Reshaping an antibody interface with thioredoxin

The target was a thioredoxin from Weeksellaceae, a member of a family of small redox proteins. The site was a mostly helical surface with both hydrophobic and charged side chains, and the binder was an antibody Fv. All structures and outcomes described here were predicted by computation, and none was measured in an experiment.

Target sequence: MDLLEKIQSDKFYLIDFYAAWCAPCKMQVEILDDLQTKLPNHVEIIKIDVDLDKLNTIQFDAMYQVQGVPTLMLFHQGKLLWKHYGVKFGDDLLTIINQHVNN

Starting antibody: VH: EVQLLESGGGLVQPGGSLRLSCAASGFTFSKYVMYWVRQAPGKGLEWVSSINPVDGDTYYADSVKGRFTISRDNSKNTLYLQMNSLRAEDTAVYYCARRDYSPESEEADYWGQGTLVTVSS VL: DIQMTQSPSSLSASVGDRVTITCRASQSVSFYFNWYQQKPGKAPKLLIYAADILNSGVPSRFSGSGSGTDFTLTISSLQPEDFATYYCQQFKYYPHTFGQGTKLEIK

Structure prediction before any mutation:
Amino acid sequence: MDLLEKIQSDKFYLIDFYAAWCAPCKMQVEILDDLQTKLPNHVEIIKIDVDLDKLNTIQFDAMYQVQGVPTLMLFHQGKLLWKHYGVKFGDDLLTIINQHVNN
Amino acid sequence: EVQLLESGGGLVQPGGSLRLSCAASGFTFSKYVMYWVRQAPGKGLEWVSSINPVDGDTYYADSVKGRFTISRDNSKNTLYLQMNSLRAEDTAVYYCARRDYSPESEEADYWGQGTLVTVSS
Amino acid sequence: DIQMTQSPSSLSASVGDRVTITCRASQSVSFYFNWYQQKPGKAPKLLIYAADILNSGVPSRFSGSGSGTDFTLTISSLQPEDFATYYCQQFKYYPHTFGQGTKLEIK
């Protein structure tokens, strides 16, 4: 999957860069799984294992700075709207996403 | 079909200035990190500078910080390196390069042929 | 700054030999690591990127391994066109640093 090409579409993409060895990342994945049922159809969650998907990780790190794991990035039409290093909890995350989607 | 062509090298006195250009073709220039690497005669490779395509942030080796400025002009598909206050140790072949690690890219990295800068009294 | 130390600095080998070149980073660079080949008067050519991925058009006798601090380039059966200088590079942290090079010469 070419992630850089994928994010060019009209959809909103919430990307989670994570690692299997990263304990906070497991919490973030659970939050995202729960959140996915509450998001509109034009918002898609993508989870990237930084150790297995090395090339997308390197490319996005070079362009947008993946400073560590977990890192969340929100994209629309190829533009980075919001970035967060660390765990972001569901209520705050839903609020942030809705602010960008509704603007 | 990717092509990078450096130009602007030459002989210059210490304290002088030069501007290098790197003309790009065969790819969407504006999407990629571009960088300069130099190689002094008979020596190894040294990264000089990079420019981020998204936010325009620039990065420099300590040896050139404050003297060199990287820039890009996406309308002309051209990367630049402005070199001021040149020193003898800046004598090198200067390469421009593109890095593309997209999973479906056929060429992850491409380098131009280089342009020689000689700083000598 | 991250130091990249290549071993050996130079190497003599015969056509058909297996050749191994190593590179050690002074701290972890994960898989943000490349191998380059350079022949006299030419620009460097990418061989291996992301530690172990063979670049398009590079012969399958070349391979890379490692992650973190210790990396290896292997040429399984040396060919006449493989005599060159080889450089490693990390690009995890700025400044992006190269190793000092390994000159591979015909015996």
């Amino acid at each position: 999957m070419d992630l850089l090409e994928k994010i060019q579409s009209d959809k909103f993409y919430l990307i989670d860069f994570y690692a299997a060895w990263c304990a906070p990342c497991k919490m973030q994945v659970e939050i995202l799984d729960d959140l996915q049922t509450k998001l509109p159809n034009h918002v898609e969650i993508i989870k990237i294992d930084v150790d297995l998907d090395k090339l997308n990780t390197i490319q996005f790190d070079a362009m947008y700075q993946v400073q560590g794991v977990p890192t969340l990035m929100l994209f629309h039409q190829g533009k980075l709207l919001w970035k967060h290093y660390g765990v972001k909890f569901g209520d705050d995350l839903l609020t942030i996403i809705n602010q960008h989607v509704n603007n | 079909e990717v092509q990078l062509l450096e130009s602007g090298g030459g002989l210059v006195q210490p304290g002088g200035s030069l501007r290098l250009s790197c003309a790009a073709s065969g790819f969407t220039f504006s999407k990629y990190v571009m960088y300069w690497v130099r190689q002094a005669p008979g020596k190894g490779l040294e990264w000089v500078s990079s420019i981020n395509p998204v936010d325009g942030d620039t990065y420099y080796a300590d040896s050139v910080k404050g003297r060199f400025t990287i820039s890009r002009d996406n309308s002309k598909n051209t990367l630049y390196l402005q070199m001021n206050s040149l020193r003898a140790e800046d004598t090198a072949v200067y390469y421009c390069a593109r890095r593309d690690y997209s999973p479906e890219s056929e060429e992850a990295d491409y380098w131009g042929q280089g342009t020689l800068v000689t700083v000598s009294s | 700054d991250i130091q990249m130390t290549q071993s050996p600095s130079s190497l003599s080998a015969s056509v058909g030999d297996r050749v191994t070149i190593t590179c050690r980073a002074s701290q972890s660079v994960s898989f943000y690591f490349n191998w380059y080949q350079q022949k006299p008067g030419k620009a460097p050519k990418l061989l291996i990127y992301a530690a172990d991925i063979l670049n398009s058009g590079v012969p399958s006798r070349f391979s890379g391994s490692g992650s973190g601090t210790d990396f290896t380039l292997t040429i399984s059966s040396l060919q006449p066109e493989d005599f060159a200088t080889y450089y490693c590079q990390q690009f995890k942290y700025y400044p992006h640093t190269f190793g000092q090079g390994t000159k591979l010469e015909i015996k």

Residues were numbered sequentially along each chain, without an antibody numbering scheme. At the start, aromatic side chains from both antibody chains gathered around target I58, the light chain formed salt bridges with target K54 and D61, and CDR-H2 lay against target A62, M63 and Y64. Each design was built on and compared with the best one so far, called the parent.

1. Light-chain F31->W was predicted to diminish binding greatly. In the parent, this CDR-L1 phenylalanine rested against target V50, K54 and I58. With tryptophan, the antibody could not be placed reliably, perhaps because the double ring was too bulky for that space.

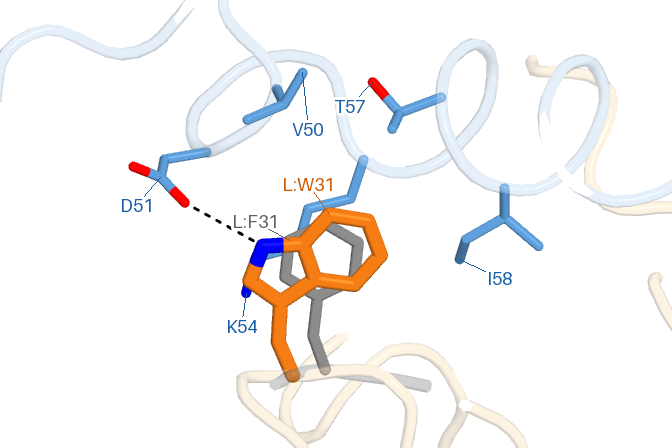
Light-chain F31->W near target V50, K54 and I58, with the old side chain in gray, the new one in orange and target residues in blue. These views use one predicted model apiece and draw its polar contacts as dashes; only those that persist from model to model count as bonds in the text.

2. Light-chain D52->W came out far behind in the prediction. The CDR-L2 aspartate had formed a salt bridge with target K54, and the variant had no dependable binding geometry. A large neutral ring could not supply that charge pairing, a likely cause of the loss.

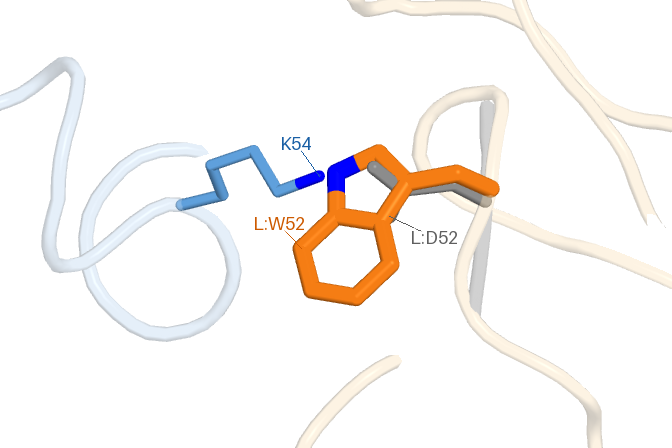
Light-chain D52->W beside target K54, overlaid on the parent's pose.

3. Heavy-chain S102->A was computed to be strongly unfavorable. This CDR-H3 serine only grazed target D2, L4, L55 and Q59, yet removing its hydroxyl left no convincing complex. Such light contacts did not explain so large an effect.

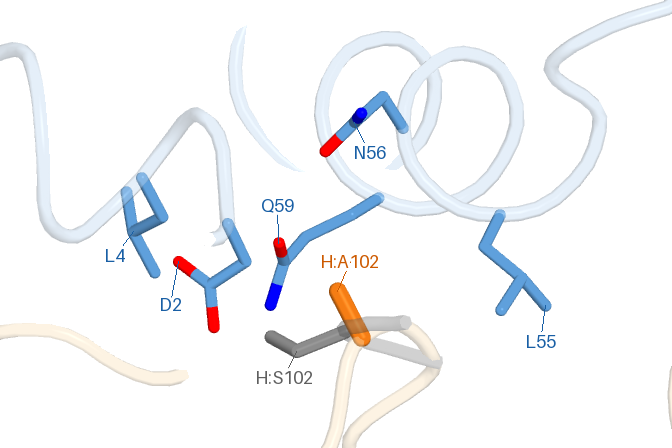
Heavy-chain S102->A among target D2, L4, L55 and Q59.

4. Heavy-chain E104->S was predicted to boost binding, and this design became the parent. The CDR-H3 glutamate had hardly reached target M1 and D2. Serine nestled against D2, hydrogen-bonded to it through both backbone and side chain, and also bonded to target E5. A small, neutral donor probably suited this acidic patch better than another negative charge.

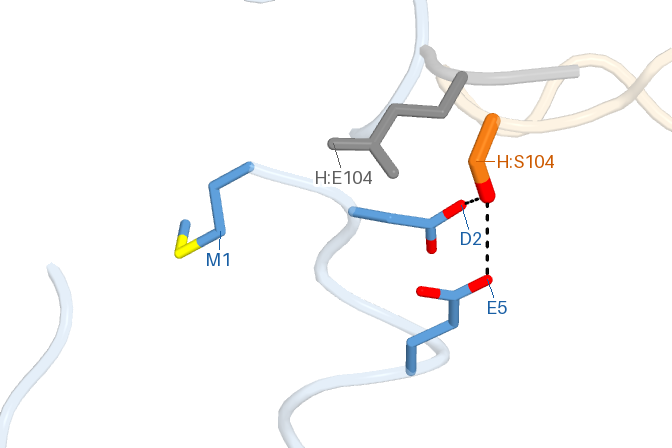
Heavy-chain E104->S with target M1, D2 and E5.

5. Heavy-chain V54->L/S102->D fell far behind the parent in the prediction. In CDR-H2, leucine kept valine's contacts with target M63 and Y64, while the new aspartate sat close to the like charge of target D2. Hydrogen bonds from heavy-chain N52 to target M63 and from heavy-chain Y101 to target Q59 disappeared. Repulsion was a plausible cause, although the replacements were not tried separately.

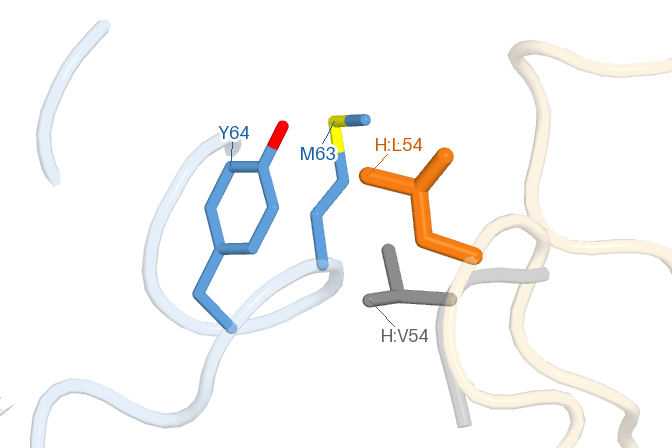
Heavy-chain V54->L beside target M63 and Y64.

6. Heavy-chain R99->F/light-chain F31->Y was computed to be favorable, and both replacements were carried forward. Tyrosine preserved the ring's packing against target K54 and I58, touched target V50 and hydrogen-bonded to its backbone. Neither residue at heavy-chain 99, in CDR-H3, made a lasting target contact. The new bond offered an explanation, but the gain belonged to the pair.

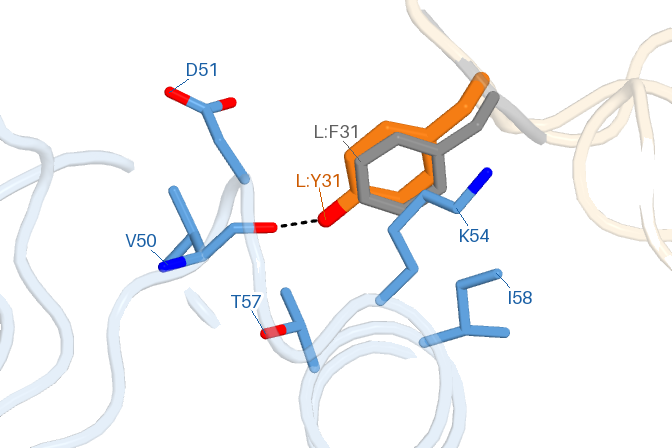
Light-chain F31->Y near target V50, K54 and I58.

7. Heavy-chain Y101->T/heavy-chain P103->V/light-chain F91->W was predicted to diminish binding sharply. The tyrosine and the CDR-L3 phenylalanine had both leaned on target I58, while the proline covered target D2, L55 and N56. No reliable complex emerged. Altered packing around I58 or a looser CDR-H3 could have been responsible.

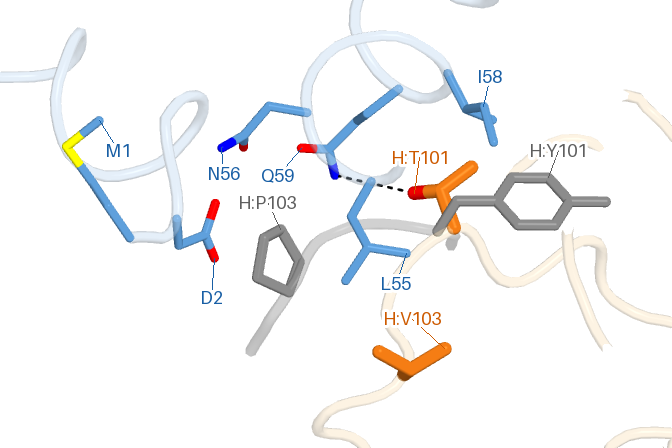
Heavy-chain Y101->T/P103->V with target D2, L55, N56, I58 and Q59.

8. Heavy-chain D100->R/S102->T/S104->N came out about level in the prediction, so the parent stayed. Arginine, like the aspartate before it, only skimmed the target. Threonine packed against target D2 and Q59, and heavy-chain F99 reached target I58 and A62, but asparagine lost serine's hydrogen bonds to target D2 and E5. Gains and losses may have cancelled.

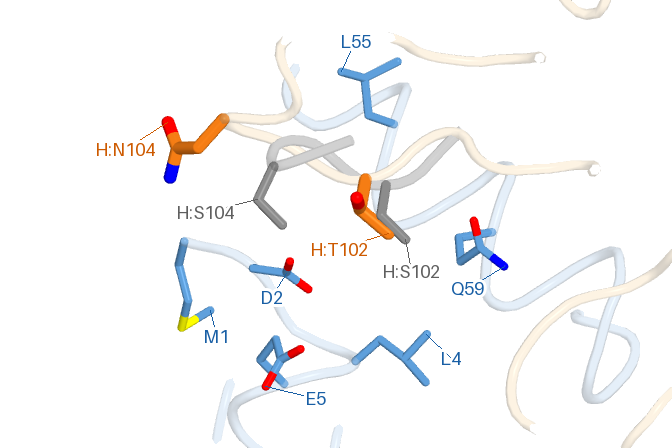
Heavy-chain S102->T/S104->N near target M1, D2, E5 and Q59.

9. Heavy-chain V54->W/D100->Q/P103->I was computed to be highly unfavorable. Valine had lain against target M63 and Y64, and proline against target D2, L55 and N56, whereas aspartate merely brushed target Q59. The variant's position on the target was uncertain. Larger side chains may have crowded the packed positions, but no single replacement could be blamed.

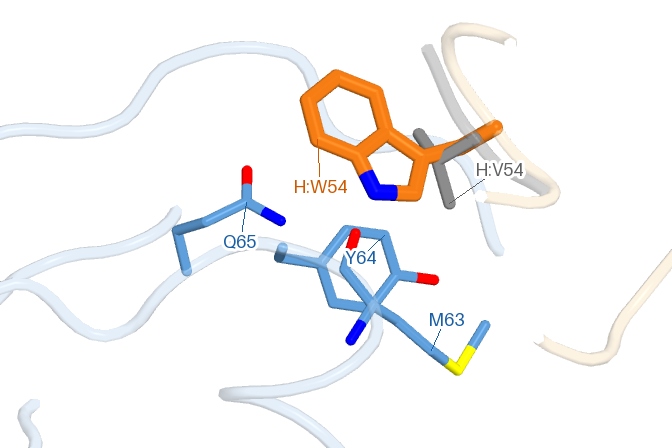
Heavy-chain V54->W near target M63, Y64 and Q65, overlaid on the parent's pose.

10. Heavy-chain Y101->F left predicted binding essentially unchanged and was not adopted. Phenylalanine retained both the packing against target I58 and the backbone hydrogen bond to target Q59, suggesting that the tyrosine hydroxyl was dispensable.

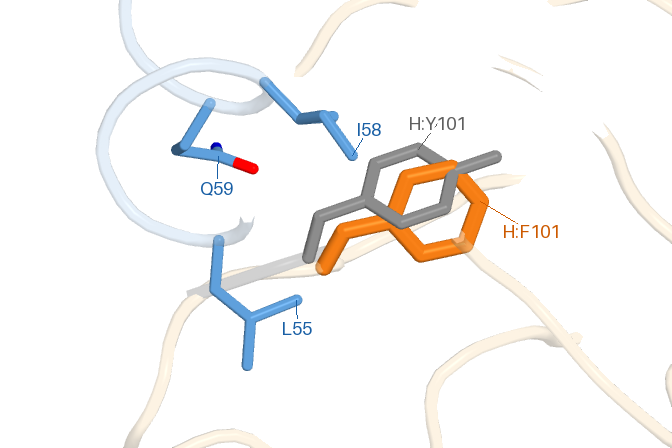
Heavy-chain Y101->F with target L55, I58 and Q59.

11. Heavy-chain Y101->R came out far behind in the prediction. Arginine lay against target L55, giving up the contact with I58 and the bond to Q59. Heavy-chain N52 also lost its bond to target M63, though heavy-chain S102 gained one to target D2. A flexible, charged side chain apparently could not stand in for the aromatic ring.

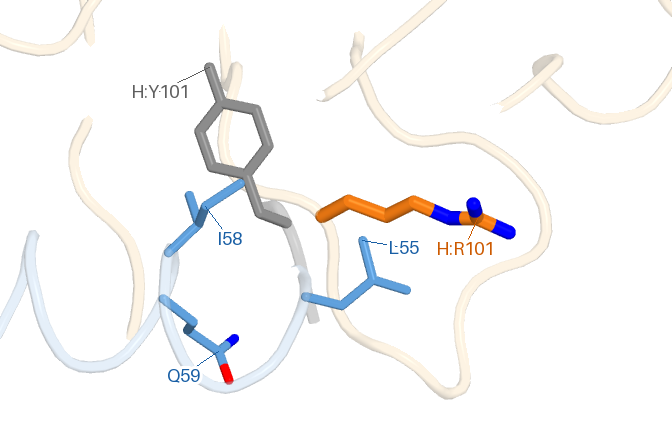
Heavy-chain Y101->R with target L55, I58 and Q59.

12. Heavy-chain V33->L/D57->N/E106->K was predicted to boost binding, and all three replacements entered the parent. In CDR-H1, leucine touched target A62 less than valine had, while positions 57 and 106 made no persistent target contact before or after. Elsewhere, heavy-chain F99 settled against target I58 and A62, and heavy-chain P53 against target M63. The benefit may have been indirect, through repacking or through less negative charge facing an acidic target.

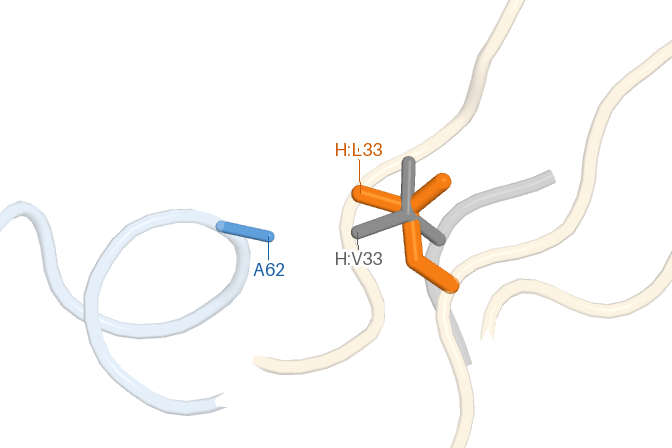
Heavy-chain V33->L beside target A62.

13. Heavy-chain F99->V was computed to be unfavorable. Phenylalanine had spanned target I58 and A62, whereas valine made no consistent contact. The shorter side chain presumably could not reach this hydrophobic surface.

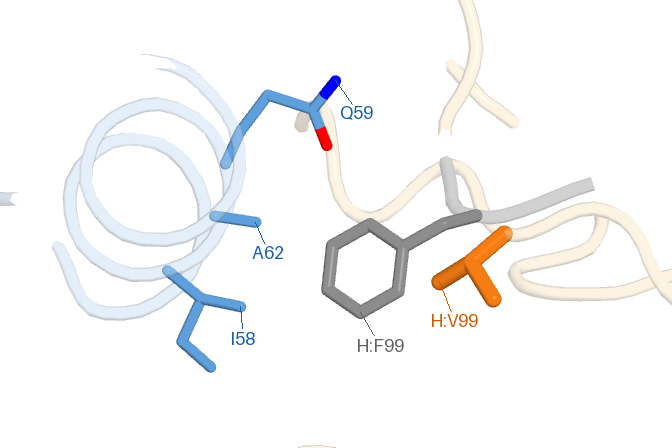
Heavy-chain F99->V near target I58, Q59 and A62.

14. Light-chain Y32->N/A50->D was predicted to diminish binding severely. The CDR-L1 tyrosine had packed against target I58 and D61 and hydrogen-bonded to D61, while the backbone of the CDR-L2 alanine bonded to target K54. The variant yielded no trustworthy complex. Loss of the ring, or a new charge in close quarters, might have accounted for this.

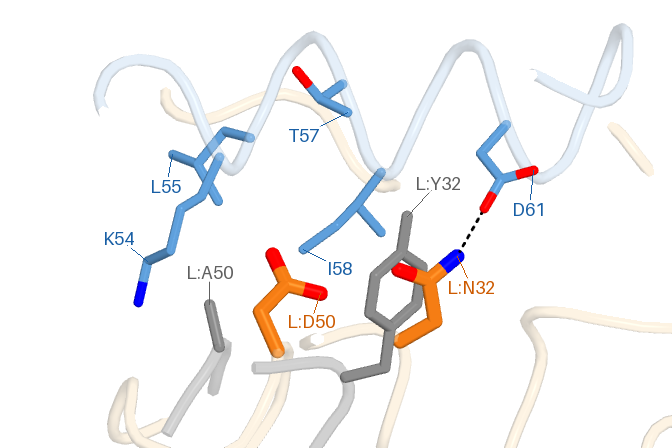
Light-chain Y32->N/A50->D with target K54, I58 and D61.

15. Heavy-chain Y101->Q/heavy-chain S104->L/light-chain Y32->H finished far behind in the prediction. Glutamine kept the contacts with target I58 and Q59. Leucine still touched target D2 but lost the hydrogen bonds to D2 and E5, and histidine kept the bond to target D61 but lost the packing against I58 and D61. These partial losses probably added up.

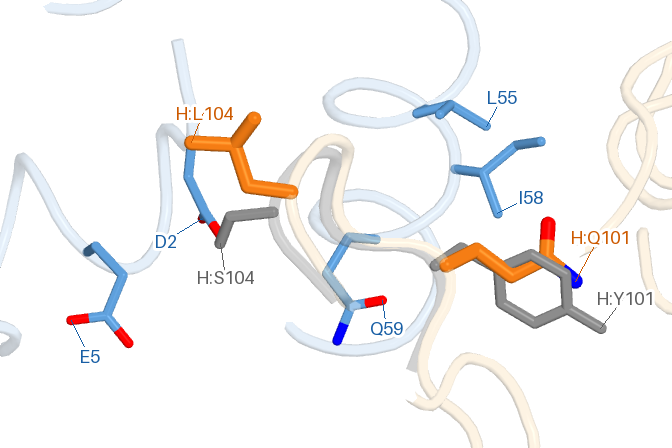
Heavy-chain Y101->Q/S104->L near target D2, E5, I58 and Q59.

Design 12 was the best overall and came out far ahead of the starting antibody, with a confidently predicted interface. It carried heavy-chain V33->L/D57->N/R99->F/E104->S/E106->K and light-chain F31->Y.

Final antibody: VH: EVQLLESGGGLVQPGGSLRLSCAASGFTFSKYLMYWVRQAPGKGLEWVSSINPVDGNTYYADSVKGRFTISRDNSKNTLYLQMNSLRAEDTAVYYCARFDYSPSSKEADYWGQGTLVTVSS VL: DIQMTQSPSSLSASVGDRVTITCRASQSVSYYFNWYQQKPGKAPKLLIYAADILNSGVPSRFSGSGSGTDFTLTISSLQPEDFATYYCQQFKYYPHTFGQGTKLEIK

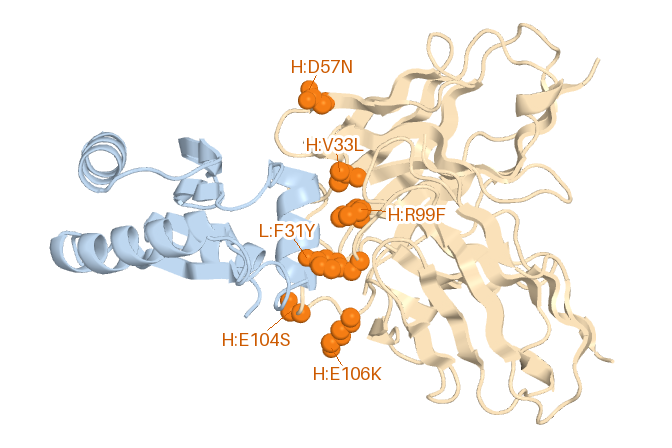
The final complex, with the target in pale blue, the antibody in pale orange and side chains that differ from the start as orange spheres.

The predictions favored an aromatic cluster around target I58, built from heavy-chain F99 and Y101 and light-chain Y31, Y32 and F91. Either tyrosine or phenylalanine served at heavy-chain 101. Beside this cluster, light-chain D52 and K92 supplied opposite charges for target K54 and D61. Heavy-chain N52 bonded to the backbone of target A62 and M63, and the compact, nonpolar heavy-chain V54 covered target M63 and Y64. Near target D2 and E5, the preference was for small hydroxyl-bearing side chains at heavy-chain 102 and 104, with proline retained between them.

The predictions disfavored tryptophan at light-chain 31 or 52 and, in the heavy chain, valine at 99, arginine at 101 and alanine at 102. Acidic side chains near target D2 also appeared unsuitable. Replacements of heavy-chain V54 or P103 and light-chain Y32, A50 or F91 fared poorly too, but only combinations were tried, so their individual importance remained uncertain.